Substitutions in a minibinder against a MaoC-like domain-containing protein

Target, a MaoC-like domain-containing protein: MTDITLANVKDFVGQSLGASDWVDVDQLRINQFAECTGDRQWIHIDIERARKESPFGGTIAHGYLSLSLVAALAMKLGLAPKDASAVINYGLDKVRFITPVKAGERVRLQLALIGIEPKENGQFLIKSKATLEIENNQSPALVAESLALIIP

Starting minibinder, 89 residues: SNSDEGLTPEEREAENAAIFARLVKRILARAKKDGIKLPEDMAIEALAKVFKILLGHGYYAPDLEKNFDFTYEAAIQAFKNELAAQKNQ

The two are predicted to dock like this:
Amino acid sequence: MTDITLANVKDFVGQSLGASDWVDVDQLRINQFAECTGDRQWIHIDIERARKESPFGGTIAHGYLSLSLVAALAMKLGLAPKDASAVINYGLDKVRFITPVKAGERVRLQLALIGIEPKENGQFLIKSKATLEIENNQSPALVAESLALIIP
Amino acid sequence: SNSDEGLTPEEREAENAAIFARLVKRILARAKKDGIKLPEDMAIEALAKVFKILLGHGYYAPDLEKNFDFTYEAAIQAFKNELAAQKNQ
Repeated sequence: MTDITLANVKDFVGQSLGASDWVDVDQLRINQFAECTGDRQWIHIDIERARKESPFGGTIAHGYLSLSLVAALAMKLGLAPKDASAVINYGLDKVRFITPVKAGERVRLQLALIGIEPKENGQFLIKSKATLEIENNQSPALVAESLALIIP
Repeated sequence: SNSDEGLTPEEREAENAAIFARLVKRILARAKKDGIKLPEDMAIEALAKVFKILLGHGYYAPDLEKNFDFTYEAAIQAFKNELAAQKNQ
């Protein structure tokens, strides 16, 4: 795939950037996210209780942990134009959490560019459709519309 | 309309209740097909636990209905957990 640059980014609108590598969402990662955010609800970190009481047979990742992976994986897929001076996570238009990610499952990002919106001072937004897939599951972990601000 | 953004809180609650009722019926039908003896009151209780956890974490009831295989498995696991807890009491 040709690298995205400031000169060619418009040509990628309507195109898939492909899929990322699989990422393990293991209990260590979930525990680290719980510590970082303070969200220590039992369904995420209490392995013994989750084994006995969880309708998912164990612990699950935070929905926000799954969402937090999107930005880094999008960068690995080449979302940022190579010659931009900066890329800022501007926000999200829509996010839907569809399927919880169980501890030990793998996820990957499918990304497609869906639009470009001009901003002031030569800056612009890249709007993308993000689908975080769960390995061996027909339903994704989440679907989102993400906005990246490009500073030339 | 057809989006969650068009529903009042009261309309969202009513739609969720309708989804819940439809799911109970589907769970019971599939449990019978799968040879699982699942009483209706326990199916209601199991699904209520699934809904409480997932809706409390921002999941969306129409998606739980659409993803029936996942939701069914979760309800059956919740039922099995409850049976195990009762035997330990």

The site includes a target loop bearing Pro55 and Phe56, neighboring helical residues such as Ile43 and His44, and a stretch from Arg96 to Pro100 that passes from strand into loop. The binder meets it with helices 2 and 4 and the segment between them, which includes helix 3. All structures and outcomes described here are computed, and none comes from experiment. Substitutions are always in the binder, and each variant is made from and compared with the reference, the best design so far.

The first variant changes Ile44 to Lys and Gly56 to Met, at helix 2 positions with no lasting target contact. Predicted affinity is essentially unchanged, and the starting design remains the reference. Neither new side chain engages the target, which probably explains the tolerance.

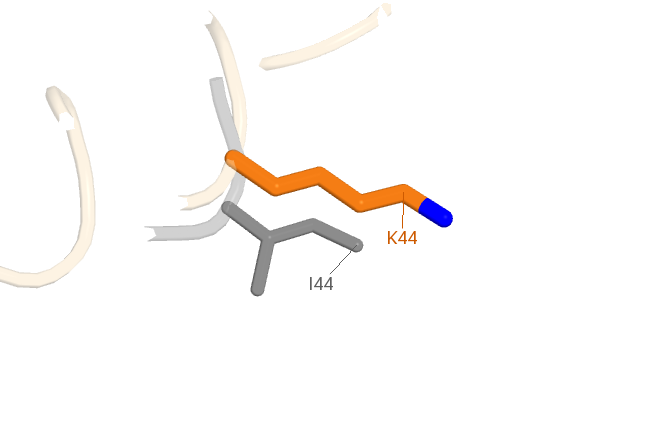
Ile44 to Lys, with the old side chain gray and the new one orange; target residues, blue in close-ups, are too distant to appear here. Only one of the repeated predictions is pictured each time, with dashes for its possible hydrogen bonds; the text goes by what most predictions agree on, which may be fewer bonds.

In helix 4, Ala78 to Gly is paired with Asn81 to Phe. The alanine grazes target Pro55, while the asparagine hydrogen-bonds to the target backbone from Lys52 to Ser54. Predicted affinity falls sharply, and the binder cannot be placed reliably. Phenylalanine cannot supply those hydrogen bonds and glycine tends to loosen helices, so either could be responsible.

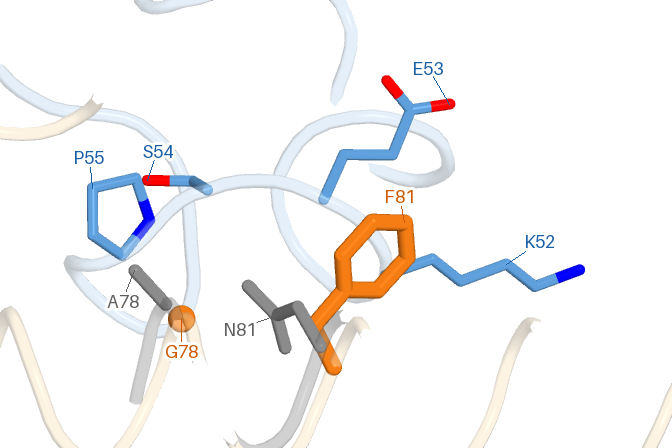
Asn81 to Phe and Ala78 to Gly, with target Lys52, Glu53, Ser54 and Pro55.

Phe70 to Pro and Ala74 to Met also alter helix 4. Phe70 rests against target Phe56, Thr99 and Pro100, and Ala74 against target Pro55 and Phe56. The result is a large fall in predicted affinity, with no dependable model of the complex. Proline removes an aromatic surface and may distort the helix, while methionine may crowd a close approach.

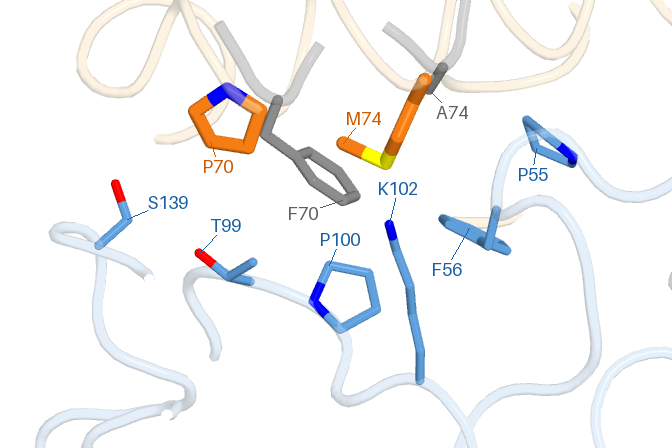
Phe70 to Pro and Ala74 to Met, near target Pro55, Phe56, Thr99 and Pro100.

The next variant combines Tyr59 to Met with Asn81 to Gln. Tyr59, in the loop after helix 2, lies along target Phe97 to Pro100, and Asn81 bonds to the target backbone as before. Predicted affinity falls steeply, leaving the binding geometry uncertain. Methionine may cover less of the target than the ring does, or the longer glutamine may misplace its amide.

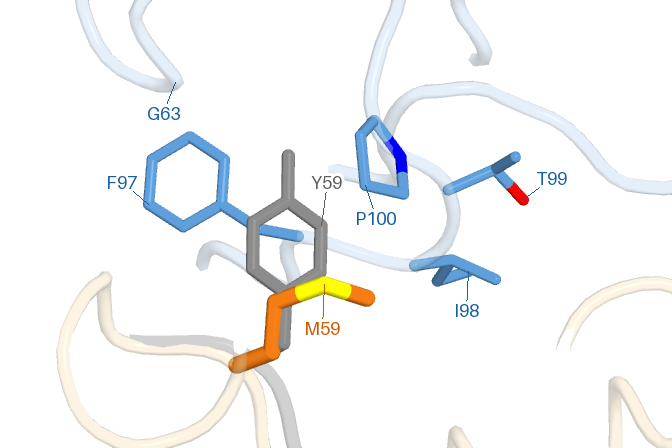
Tyr59 to Met, with target Gly63 and Phe97 to Pro100.

His57 to Thr, in helix 2, comes with Pro62 to Glu, in helix 3. The histidine hydrogen-bonds to target His44, and the proline has no regular partner. Predicted affinity rises, and this variant becomes the reference. Thr57 only brushes target Gln41 and His44, Glu62 only brushes target Arg96, and binder Asn81 loses its bond to the backbone of target Lys52. These contacts do not explain the gain, although a negative charge near the arginine could help.

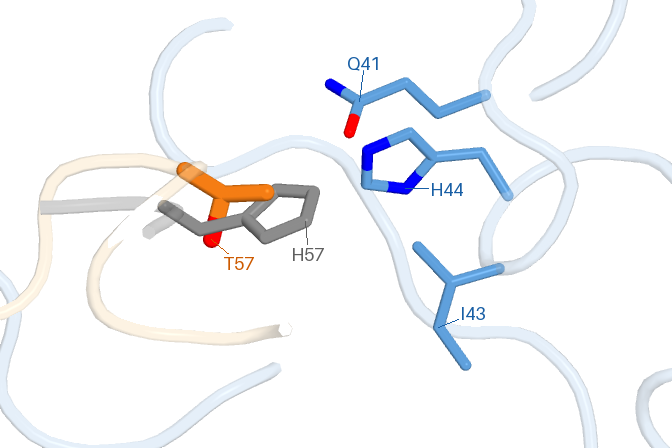
His57 to Thr, beside target Gln41, Ile43 and His44.

Tyr59 to Thr and Asn67 to Leu both affect loops. The tyrosine covers target Phe97 to Pro100, and the asparagine hydrogen-bonds to target Thr99, Ser139 and the Ile98 backbone. Predicted affinity falls far below that of the reference, and no clear binding arrangement emerges. Threonine probably offers too little surface, and the leucine side chain cannot form hydrogen bonds, but the effects are not separated.

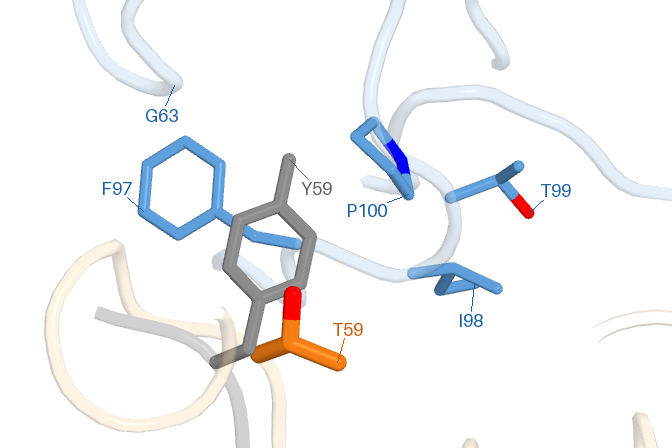
Tyr59 to Thr, with target Gly63 and Phe97 to Pro100.

Another variant carries Leu54 to Phe and Gly58 to Tyr. Leu54, in helix 2, sits against target Phe56 and Pro100, while the loop glycine skims target Phe97. There is a steep fall in predicted affinity, and the new contacts cannot be assigned. The added rings may need more room than this part of the interface allows.

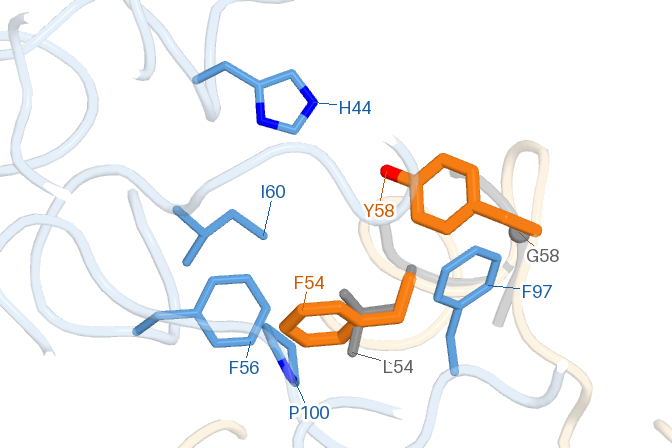
Leu54 to Phe and Gly58 to Tyr, overlaid on the reference pose near target His44, Phe56, Phe97 and Pro100.

Leu54 to Phe recurs with Tyr59 to Ser, replacing residues that touch target Phe56 and Phe97, respectively, and share target Pro100. Predicted affinity falls heavily, with no trustworthy placement of the binder. Crowding by phenylalanine would fit both variants containing it, but losing the tyrosine ring could suffice here.

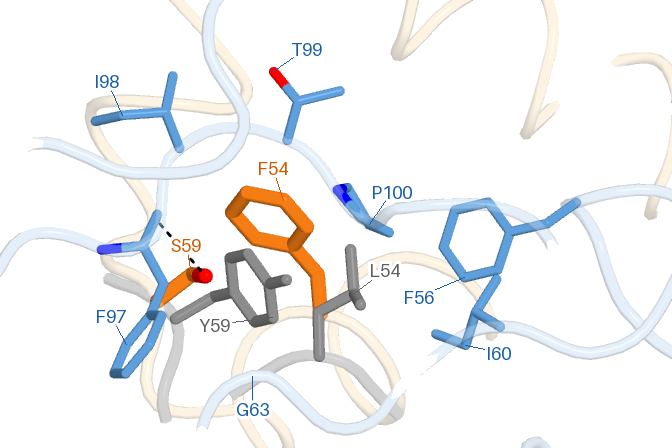
Tyr59 to Ser and Leu54 to Phe, with target Phe56, Ile60 and Phe97 to Pro100.

Thr57 to Glu is combined with Tyr60 to Arg. The threonine lightly touches target Gln41 and His44, and the loop tyrosine leans on target Arg96. Predicted affinity rises, so both substitutions are carried forward. Glu57 hydrogen-bonds to target Gln41 and His44, while Arg60 keeps the packing against target Arg96. The new bonds plausibly outweigh repulsion between Glu57 and target Asp39 and between the arginines, though neither substitution is tested alone.

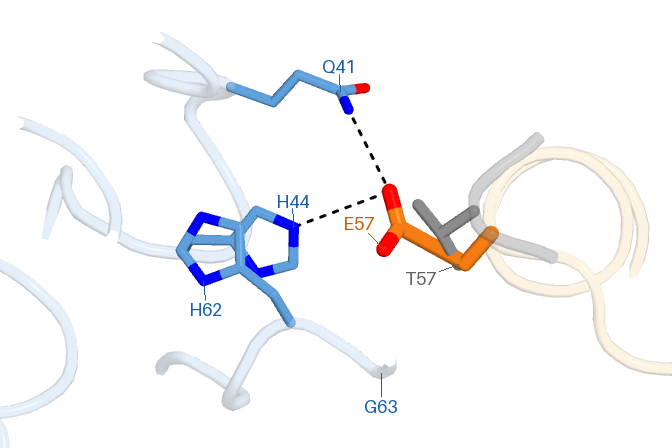
Thr57 to Glu, with target Gln41, His44, His62 and Gly63.

The same positions change again, Glu57 to Arg and Arg60 to Lys, replacing the partner of target Gln41 and His44 and that of target Arg96. Predicted affinity falls greatly, and the modelled complex is unreliable. Arginine is bulkier than glutamate and donates hydrogen bonds where glutamate accepts them, which may not suit this site. Lysine may also pack less well without a flat end group.

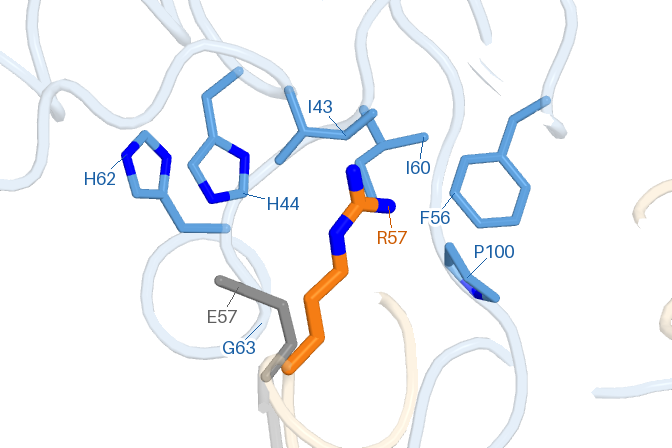
Glu57 to Arg, overlaid on the reference pose among target Ile43, His44, Phe56 and His62.

Gly58 to Glu accompanies Asn67 to Ser. The glycine just reaches target Phe97, and the asparagine hydrogen-bonds to target Thr99 and Ser139. Here predicted affinity falls. Glu58 gains packing against target Tyr64 and Phe97, but Ser67 makes only glancing contact with target Ile98, Thr99 and Ser139. Serine seems too short to preserve the bonds, and replacing glycine may strain the loop.

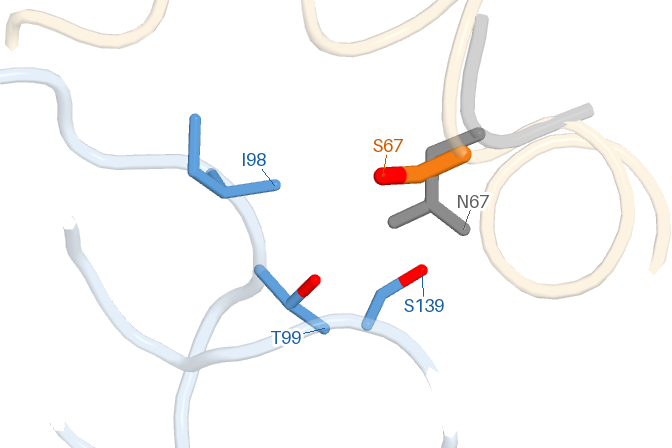
Asn67 to Ser, beside target Ile98, Thr99 and Ser139.

Arg60 to Ser replaces a side chain resting on target Arg96, while Gln86 to Phe changes a helix 4 residue without a steady partner. A large fall in predicted affinity follows. Ser60 merely skims target Phe97, and Phe86 makes no lasting contact, so lost packing against target Arg96 is the likelier cause.

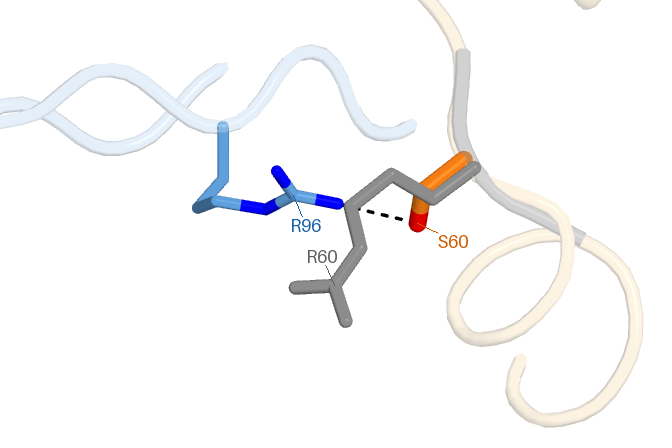
Arg60 to Ser, with target Arg96.

Arg60 to Glu and Asn67 to Asp alter the residue lying against target Arg96 and the one bonded to target Thr99 and Ser139. Predicted affinity falls markedly. Asp67 retains those hydrogen bonds, but Glu60 has no persistent contact, despite a charge opposite to that of target Arg96. Packing may matter more than charge at binder position 60, although the new charge on Asp67 could also be costly.

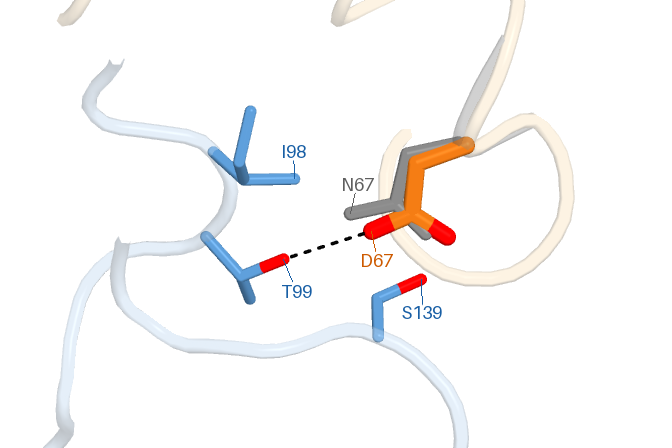
Asn67 to Asp, beside target Ile98, Thr99 and Ser139.

Gly58 to Ile is tried with Gln77 to Leu. The glycine grazes target Phe97, and the glutamine, in helix 4, lies against target Pro55. Predicted affinity falls by a wide margin. Ile58 meets target Tyr64 and Phe97, and Leu77 meets target Pro55 and Phe56. However, binder Arg60 and Ala78 lose their packing, and binder Asn81 its bond to the backbone of target Glu53, suggesting that the new hydrophobic contacts shift the binder.

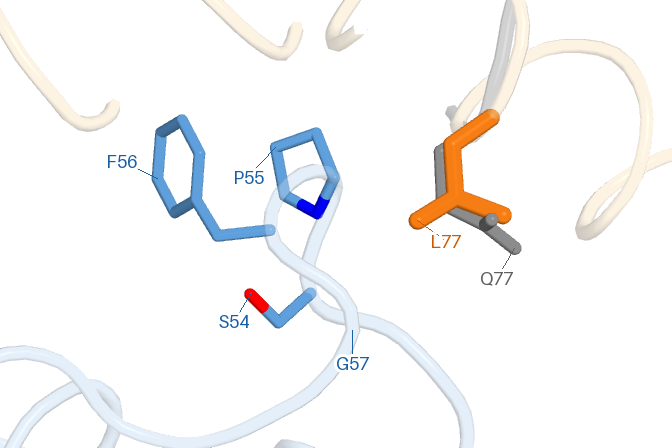
Gln77 to Leu, with target Ser54, Pro55, Phe56 and Gly57.

Ile53 to Met and Ala78 to Ile involve helices 2 and 4. Ile53 nestles against target Ile43, Pro55 and Phe56, and Ala78 against target Pro55. Predicted affinity falls sharply, and the binder's position is unresolved. Flexible methionine may fit the hydrophobic patch less well, or isoleucine may be too large for the alanine's space.

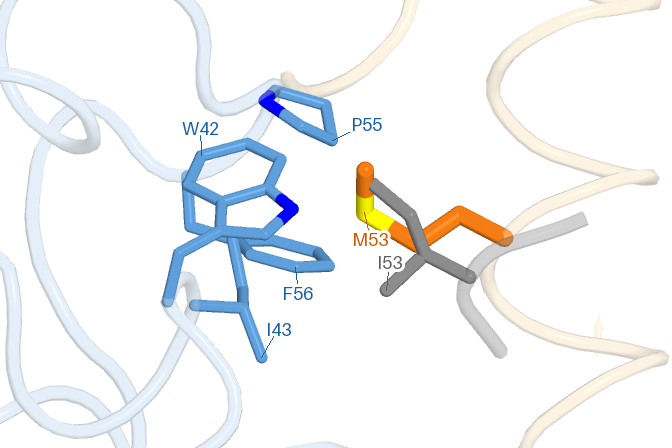
Ile53 to Met, among target Trp42, Ile43, Pro55 and Phe56.

Tyr59 to Ile and Gln77 to Asn shorten side chains that contact target Phe97 to Pro100 and target Pro55, respectively. With this pair, predicted affinity falls. Ile59 keeps the tyrosine's partners and Asn77 adds a hydrogen bond to the backbone of target Pro55, but binder Glu57 loses its bond to target Gln41. That loss, or the smaller surface of isoleucine, may account for the result.

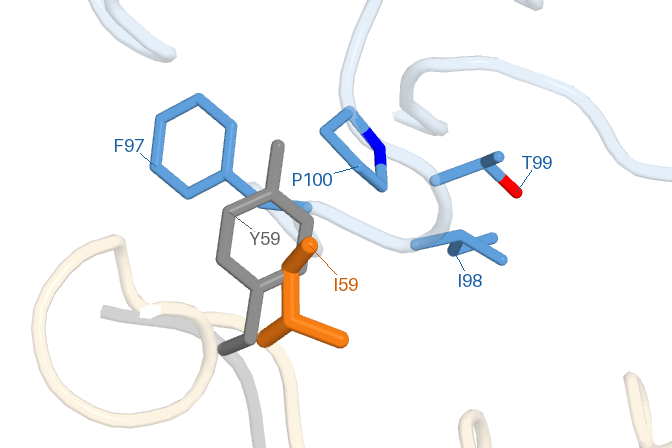
Tyr59 to Ile, along target Phe97 to Pro100.

Lys49 to Leu, in helix 2, is paired with Lys66 to Gly, in helix 3. Neither lysine contacts the target steadily in the reference, although Lys49 bonds to the backbone of target Glu53 in the starting design. Predicted affinity rises, and both substitutions are kept. Leu49 settles against target Pro55, while Gly66 has no stable contact. Binder Asn67 regains its bond to the backbone of target Ile98, and binder Ala74 loses its packing against target Pro55. Leucine plausibly suits the nonpolar proline ring, but glycine may contribute by letting the adjacent loop adjust.

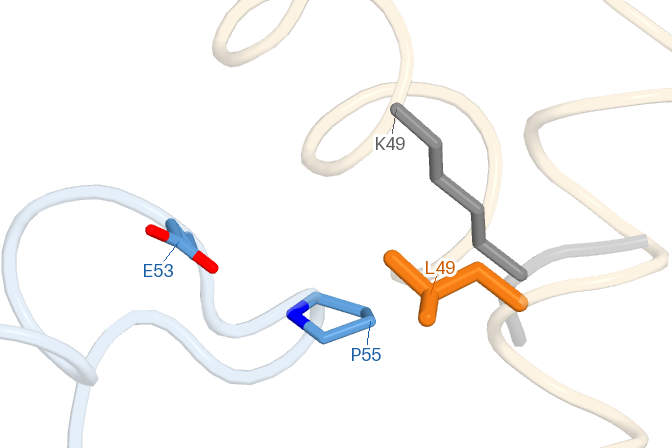
Lys49 to Leu, with target Glu53 and Pro55.

The best design overall carries Lys49 to Leu, His57 to Glu, Tyr60 to Arg, Pro62 to Glu and Lys66 to Gly. Its predicted affinity is far above that of the starting design, and its interface is modelled with confidence.

Final sequence: SNSDEGLTPEEREAENAAIFARLVKRILARAKKDGIKLPEDMAIEALALVFKILLGEGYRAEDLEGNFDFTYEAAIQAFKNELAAQKNQ

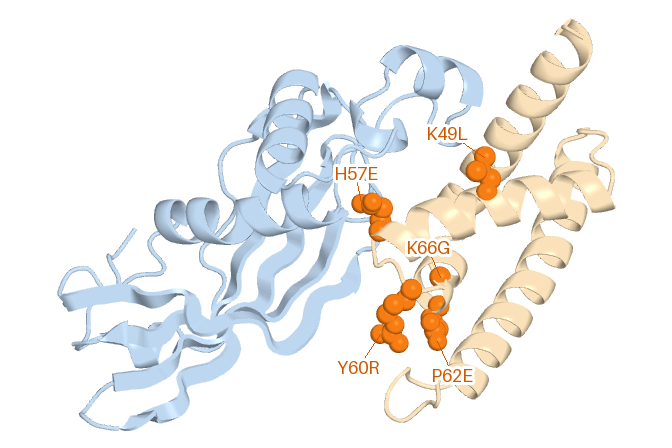
The final complex, with the target pale blue, the binder pale orange and side chains that differ from the start as orange spheres.

Because the substitutions come in pairs, preferences at single positions remain inferences. The predictions favor a closely fitted hydrophobic face around target Pro55, Phe56 and Pro100, formed by binder Leu49, Val50, Ile53, Leu54 and Phe70, with small alanines at 74 and 78 and Gln77 alongside. In the binder loop, they favor glycine at 58, tyrosine at 59 to cover target Phe97 to Pro100, and a long, flat-ended side chain at 60, arginine or tyrosine, to lie against target Arg96.

Around this core, the favored polar groups are binder Glu57 for target Gln41 and His44, binder Asp63 for a salt bridge with target Arg96, binder Asn67 for target Thr99 and Ser139, and binder Asn81 for the backbone of target Glu53 and Ser54. The predictions argue against added bulk at binder positions 54, 58, 74 and 78, proline within helix 4, arginine at 57, serine or glutamate at 60, and replacement of Tyr59, Asn67 or Asn81.